Engineer: Which surface of the target does the binder cover?

Analyst: Mostly loops, rich in proline and positively charged side chains, on a DUF501 domain-containing protein from Acidithrix. All structures and outcomes here are model predictions, not experimental results.

Engineer: The target sequence is: MNIDLWEGPSEVDYNHVERLLGRPPQGRFVVVARRISTGIPSVIACWPIIEERLPMPTLFWLCDPPISLAVSRLESGGIIKEIRESLDLDLVEYGHRTYSSIRDGLIPDDYLGPRPSGGVGGTRSGFKCLHAHVGWHIVSKVDAPTLYVLEHHPQSLDLSDVRVLGMPAGLGCVSDLHVDALS

The starting design, a 65-residue minibinder, is: KIYTAEEYEEMLNLVVEKYGIERSDVEEYFDMFVENKMTKEQMIEMLVFQFHPHYEEMIEVINSF

Folding the sequences together gives this model.
Amino acid sequence: MNIDLWEGPSEVDYNHVERLLGRPPQGRFVVVARRISTGIPSVIACWPIIEERLPMPTLFWLCDPPISLAVSRLESGGIIKEIRESLDLDLVEYGHRTYSSIRDGLIPDDYLGPRPSGGVGGTRSGFKCLHAHVGWHIVSKVDAPTLYVLEHHPQSLDLSDVRVLGMPAGLGCVSDLHVDALS
Amino acid sequence: KIYTAEEYEEMLNLVVEKYGIERSDVEEYFDMFVENKMTKEQMIEMLVFQFHPHYEEMIEVINSF
């Protein structure tokens, strides 16, 4: 896939994302989800290579302040350990492989520079970061750790005020993952 | 500067030892650095944009090499 098929963010969206991340975004990104009540970006998709020299393992970044705060509270309350002890980690490993296959499929086969590795949040195995998993779940609907939270802690994480947008070129398959899982 | 595999391992060991960080929490980043032969500047720039609770500790150690 060609980075030039991704239309860059508007100036307004760029400025919001910079403020939400606390630093200038690097590389090409597209807003793929917004908070319904405000229109402010909730999740961005990031091109996996910056300037032919830096890998970006995190394909989908959560940048929604109410959701990020809720996730931080869950992490401080011990959700990472709870999930590691309760959830079949084969489901998490399948998610990592799916995530990395989609991200790495954006990179031309003849690219010779540094490549990202790992799955969700750069994690090669296991479950280490709920923020990265929630960002992935918002667009994919299939993240096992996030589904666990929604089932067992339904009042602790509210994703209802987020609208998913159309995926940029090369990421259309993300929208199909939920449908494939139901079949 | 391009580091040897031993130097990347020394960075990882120092992060673990100096800050008491679980090796499994940071080792995947160092595996990526080794596999890609990343320079100091590349490692630091990449880490600045990651959701990792220990990115500042990794940057501090990398800067010392």

Round one makes Y29T+E35D+F49K in the binder. In helix 2, Tyr29 grazes the target's Gly121 and Glu35 forms a salt bridge with its Arg124. In helix 3, Phe49 rests against its Gln26. What happens?

Analyst: The design is predicted to bind far more weakly, with no reliable placement. Lysine near the target's Arg23 may be repelled, but the changes cannot be judged separately.

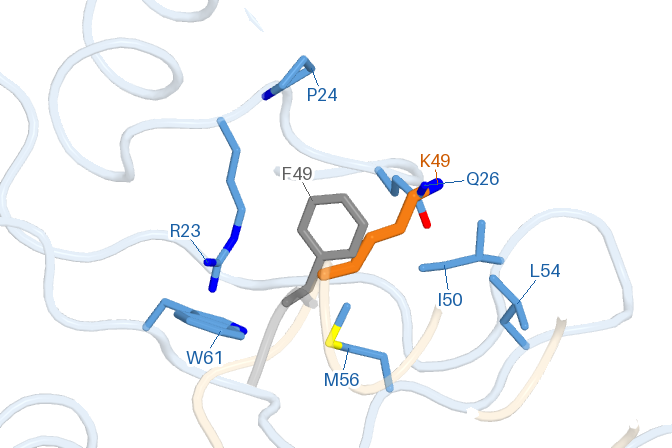
F49K laid onto the earlier pose near target Arg23, Gln26 and Met56, with the old side chain gray, the new one orange and target residues blue. In every panel, a dashed line is a polar contact in that particular model; the description keeps to bonds found in a majority of the models.

Engineer: Round two is S24D+N36M+F49I. The binder's Ser24 hydrogen-bonds through its backbone to the target's Lys128. Asn36, also in helix 2, touches the target's Pro114 and bonds to its Arg115 backbone.

Analyst: It scores far below the start, and its position is uncertain. Methionine cannot reproduce asparagine's side-chain hydrogen bonding, which may contribute.

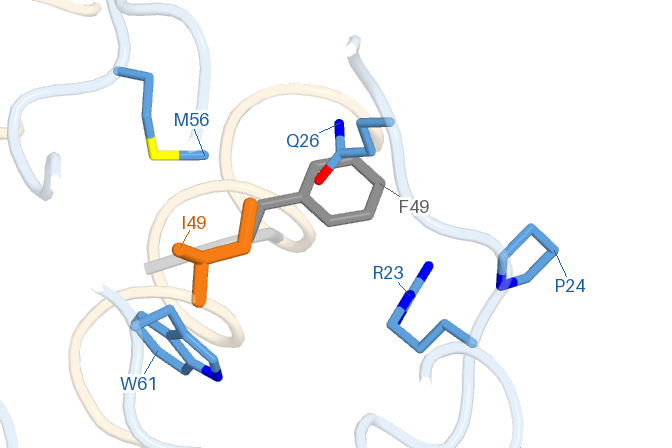
F49I beside target Arg23, Gln26 and Met56.

Engineer: Round three is E28D+F49N+Q50E. The binder's Glu28, in helix 2, lies against the target's Thr123 and Arg124, bonds to the Arg124 backbone and pairs with Lys128. Gln50, in helix 3, only skims the target, including Met56 to Thr58.

Analyst: This is predicted to strengthen binding and becomes the running best. Asp28 keeps those contacts except the salt bridge, and Asn49 touches both Gln26 and Met56 of the target. Glu50 settles against Met56, Pro57 and Thr58, hydrogen-bonding to the threonine's backbone and side chain. That anchor plausibly helps, since a carboxylate accepts hydrogen bonds well.

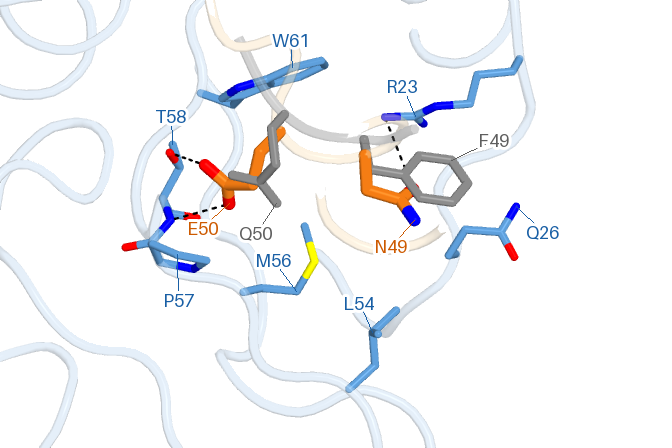
F49N and Q50E beside target Gln26, Met56, Pro57 and Thr58.

Engineer: Round four is M38I+E45P+P53T. The binder's loop residues Met38 and Pro53 respectively touch the target's Pro55 and graze its Lys128. Glu45, in helix 3, pairs with the target's Arg53 and touches its Leu54.

Analyst: The combination is predicted to be severely damaging, leaving no dependable pose. Proline removes the charge and may distort helix 3.

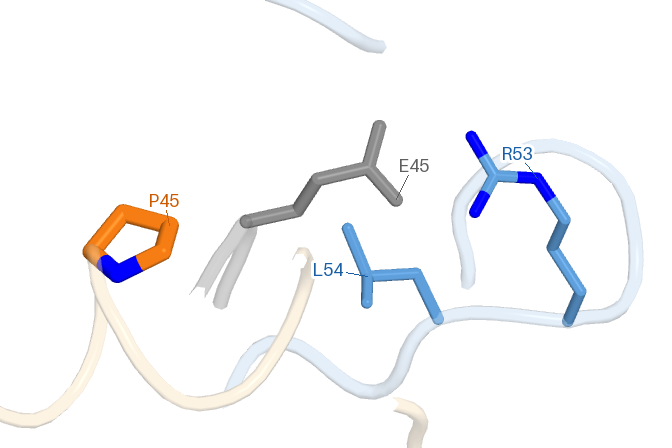
E45P laid onto the earlier pose beside target Arg53 and Leu54.

Engineer: Round five is Y8V+D31L+Q42L. The binder's Tyr8, in helix 1, has no steady target contact. Asp31, in helix 2, lies against the target's Arg124 in a salt bridge. Gln42, in helix 3, bonds to the target's Arg53 backbone and touches its Leu54.

Analyst: The modelled interaction gets weaker. Val8 stays clear of the target, while Leu31 and Leu42 only brush Arg124 and Leu54 respectively. Losing the charge pair is a likely cost.

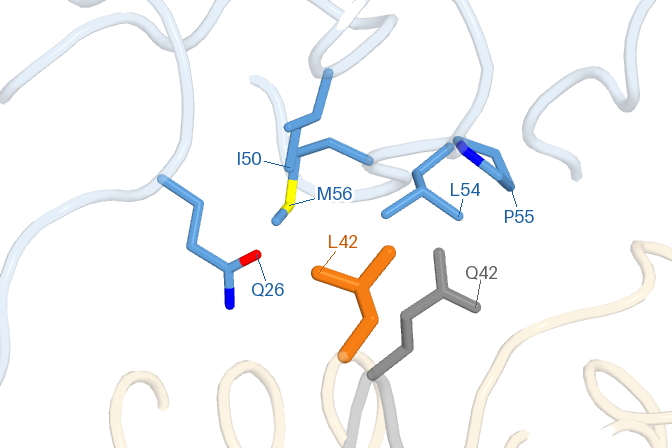
Q42L near target Leu54 and Pro55, with the old binder laid onto the new pose.

Engineer: Round six is D25F+D28N+E45N. The binder's Asp25, in helix 2, pairs with the target's Arg84, while Asp28 and Glu45 hold its Arg124 and Arg53.

Analyst: It is predicted to weaken binding sharply, and no trustworthy complex emerges. Stripping three negative charges from a face that meets arginines probably spoils the electrostatic match.

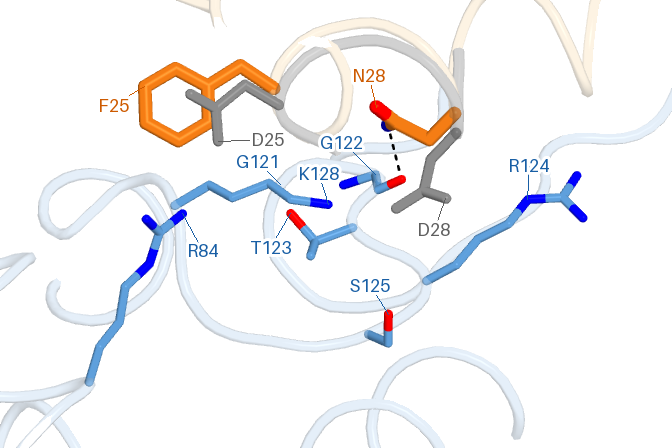
D28N and D25F near target Arg84, Thr123, Arg124 and Lys128.

Engineer: Round seven is S24L+E35L+P53A. The binder's Ser24 and Pro53 now just graze the target's Lys128, and Glu35 still pairs with its Arg124.

Analyst: The set is predicted to be tolerated, scoring about level, so the running best stays. Leu24 makes a backbone hydrogen bond to Lys128, while Leu35 and Ala53 make no lasting contact. The Glu35 bridge seems dispensable here, though small gains elsewhere could mask its loss.

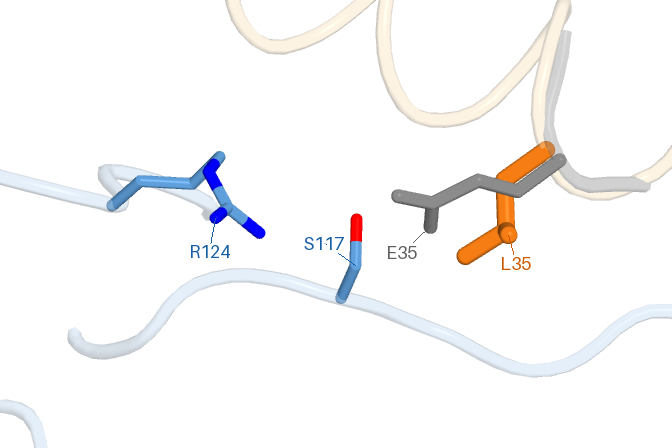
E35L near target Ser117 and Arg124.

Engineer: Round eight is S24W+D28Y+E45L. In the binder, Ser24 skims the target's Lys128, Asp28 grips its Thr123 and Arg124, and Glu45 pairs with its Arg53.

Analyst: The design scores far below the running best. Trp24 reaches the target's Ile80, Arg84, Lys128 and Cys129, Tyr28 moves to its Gly121 and Gly122, and Leu45 keeps only Leu54. The Arg124 backbone bond and the bridges to Arg53 and Arg84 vanish. Added bulk apparently cannot replace those polar links.

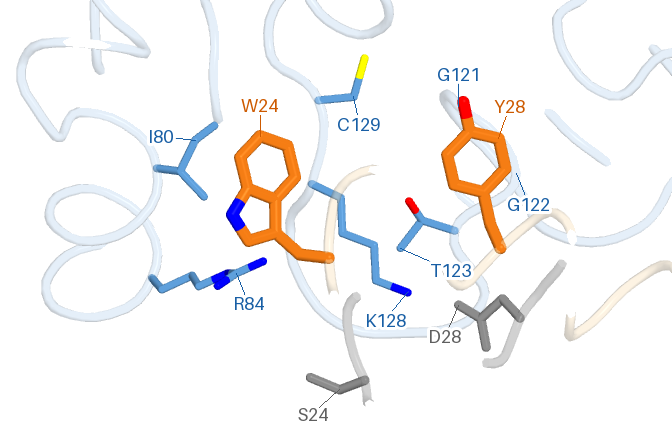
D28Y and S24W near target Ile80, Arg84, Gly121, Gly122 and Lys128.

Engineer: Round nine is E10Q+V34A+F51Q. The binder's Glu10 and Val34, in helices 1 and 2, make no steady target contact. Phe51, in a loop, leans on the target's Trp61.

Analyst: The variant is predicted to bind more tightly, and all three changes carry forward. Gln10 and Ala34 stay off the target, and Gln51 only grazes Trp61. The contacts do not explain the gain.

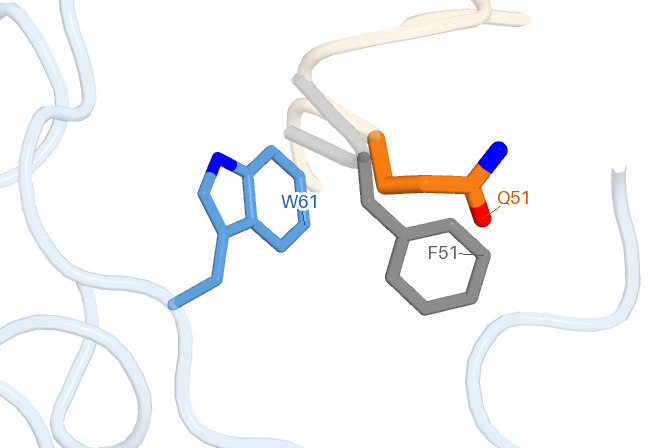
F51Q beside target Trp61.

Engineer: Round ten is Y29P+M32L+Q42L. The binder's Tyr29 now bonds to the target's Gly121 backbone and touches its Gly122. Met32, in helix 2, meets the target's Pro57 and Pro116, and Gln42 still holds its Arg53 backbone and Leu54.

Analyst: The modelled interaction gets stronger, making this the running best. Pro29 leaves the target, Leu32 rests on Pro116, and Leu42 on Leu54. The target's Lys128 gains salt bridges from the binder's Glu27 and Asp28, plus a backbone bond from Ser24. Helix 2 may seat better, though no single change earns the credit. Q42L also appeared in round five, so its partners evidently matter.

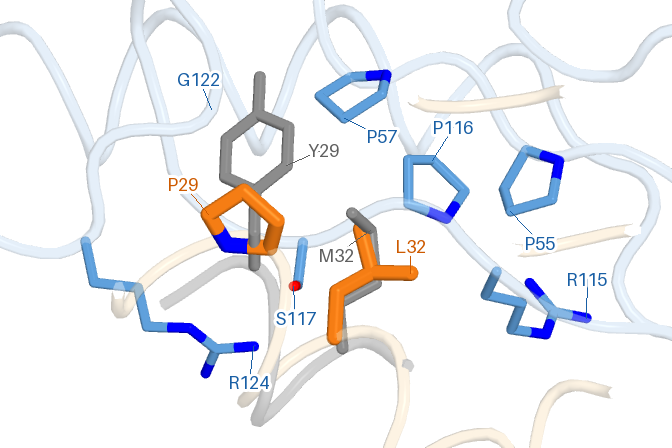
M32L and Y29P near target Pro57, Pro116 and Gly122.

Engineer: Round eleven is E35Q+M38R+E50P. The binder's Glu35 pairs with the target's Arg124, Met38 touches its Pro55 and Pro114, and Glu50 bonds to its Thr58.

Analyst: Predicted binding is much weaker, with no credible pose. Since Glu35 could be replaced earlier, I suspect proline erasing the Thr58 bonds, or arginine bringing positive charge to an already positive surface.

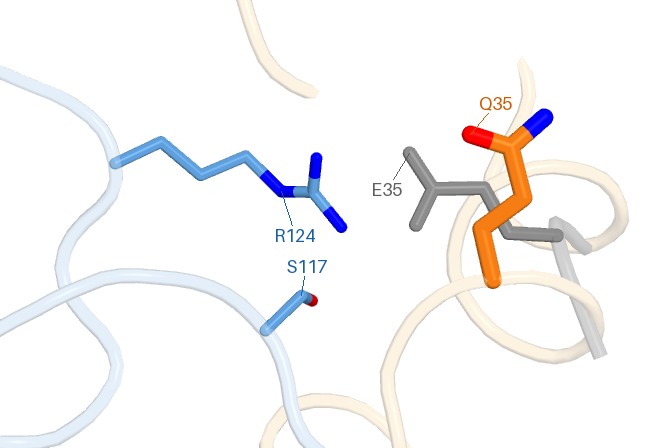
E35Q laid onto the earlier pose near target Ser117 and Arg124.

Engineer: Round twelve is S24A+L32I+L42N. The binder's Ser24 backbone bonds to the target's Lys128, while Leu32 and Leu42 cover its Pro116 and Leu54.

Analyst: This is predicted to be highly damaging. The binder shifts, and none of the new residues holds a steady contact. Isoleucine's different shape and asparagine's polarity may suit those nonpolar spots poorly.

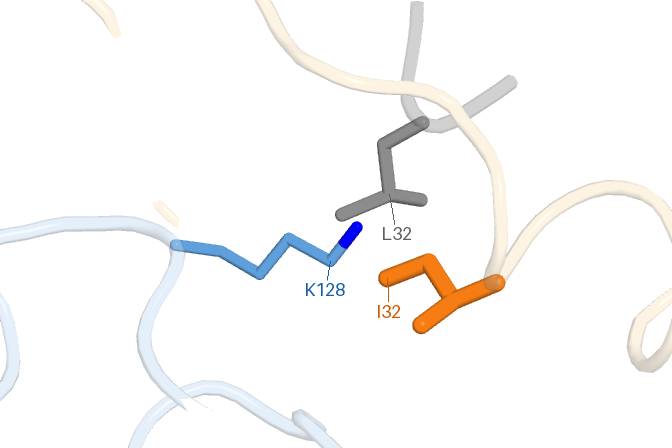
L32I with target Lys128, the old binder laid onto the new pose.

Engineer: Round thirteen is D28A+M38F+Q51L. The binder's Asp28 engages the target's Thr123, Arg124 and Lys128, Met38 sits on its Pro55 and Pro114, and Gln51 skims its Arg23 and Trp61.

Analyst: The result scores well below the running best, a large drop. Phe38 retains both prolines and Leu51 meets Trp61, but Ala28 merely touches Arg124. The binder's Glu27 bridge and Asn36 backbone bond also disappear. Losing this polar network probably outweighs the added packing.

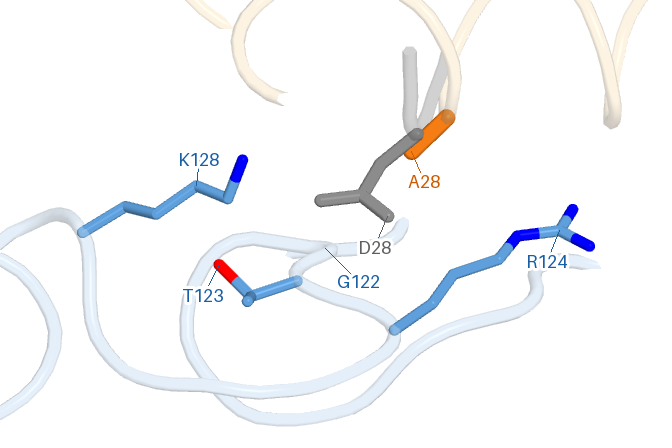
D28A beside target Thr123, Arg124 and Lys128.

Engineer: Round fourteen is L32I+E50G+Q51R. The binder's Leu32 covers the target's Pro116, Glu50 holds its Met56 to Thr58, and Gln51 lightly touches its Arg23 and Trp61.

Analyst: These changes are predicted to weaken binding. Ile32 switches to the target's Pro57, and Gly50 loses the Thr58 bonds. Arg51 bonds to the target's Leu21 backbone and contacts Trp61, but sits against the like-charged Arg23. The lost anchor and repulsion may both count.

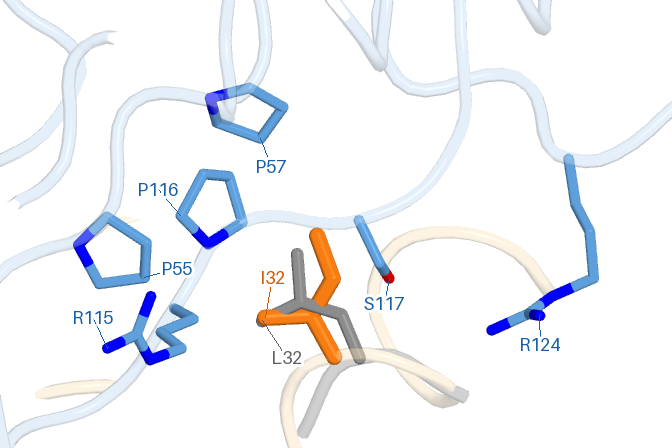
L32I near target Pro55, Pro57 and Pro116.

Engineer: Round fifteen is D31L+L32V+H54L. The binder's Asp31 pairs with the target's Arg124, Leu32 touches its Pro116, and His54, in a loop, has no steady partner.

Analyst: The modelled interaction gets far weaker. The binder moves, none of the new side chains engages the target, and Asp28 loses Thr123 and Arg124. Helix 2 may depend on both the charge at 31 and the reach at 32.

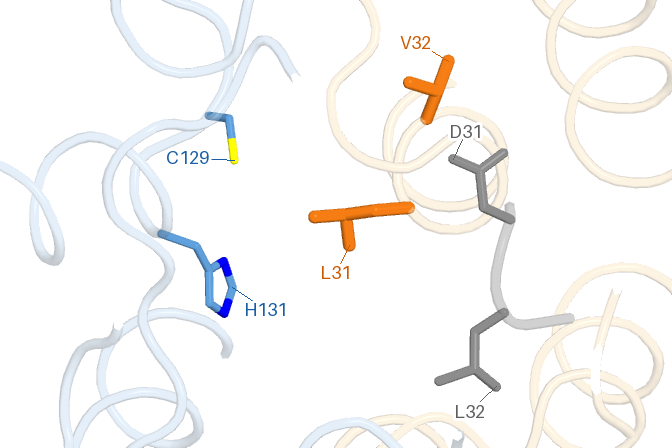
L32V and D31L with target Cys129 and His131, the old binder laid onto the new pose.

Engineer: Round sixteen is L42F+E45D+N49D. The binder's Leu42 touches the target's Leu54, and Glu45 pairs with its Arg53. Asn49 meets the target's Gln26 and Met56, and bonds through its own backbone to Arg23.

Analyst: It is predicted to bind much more weakly, without a believable pose. Aspartate at 45 may be too short, or phenylalanine too bulky. Negative charge alone does not seem sufficient.

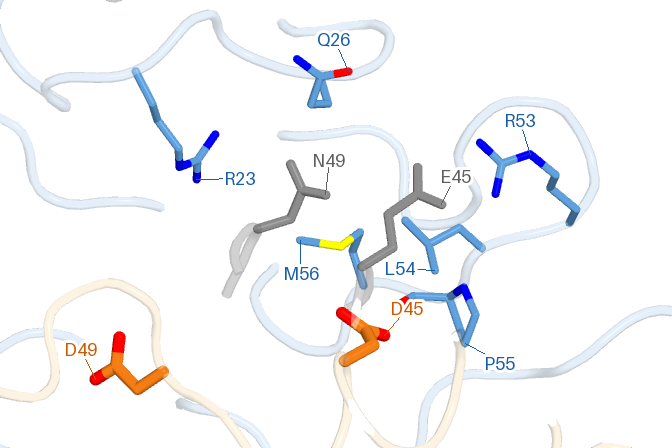
N49D and E45D laid onto the earlier pose near target Arg23, Gln26, Arg53 and Met56.

Engineer: Which design is best overall?

Analyst: The one from round ten, carrying E10Q+E28D+Y29P+M32L+V34A+Q42L+F49N+Q50E+F51Q. It scores far above the start, with a confidently predicted interface.

Its sequence is: KIYTAEEYEQMLNLVVEKYGIERSDVEDPFDLFAENKMTKELMIEMLVNEQHPHYEEMIEVINSF

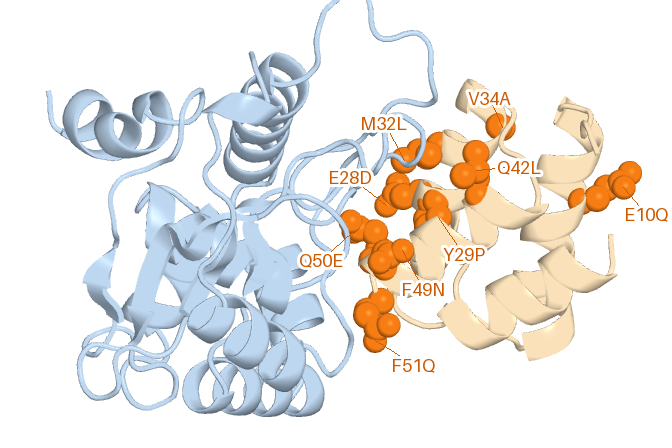
The final complex, with the target pale blue, the binder pale orange and side chains that differ from the start as orange spheres.

Engineer: What does this target want from a binder?

Analyst: On helix 2, the predictions favor acidic side chains: Glu27 and Asp28 facing the target's Lys128, and Asp28 and Asp31 at its Arg124. Glu35 appears less essential. On helix 3, they favor Glu45 for the target's Arg53, Glu50 for its Thr58, and neutral, polar Asn49 beside its Gln26 and Met56.

Between these, medium-sized nonpolar binder residues fit: Leu32 on the target's Pro116, Met38 on Pro55 and Pro114, Leu42 on Leu54, and Met46 on Pro57. The binder's Asn36 adds a bond to the target's Arg115 backbone.

The predictions disfavor removing the central acids, adding positive charge near the target's arginines, placing isoleucine or valine at binder position 32, and putting proline at 45 or 50. Because every change came with others, these preferences remain inferences.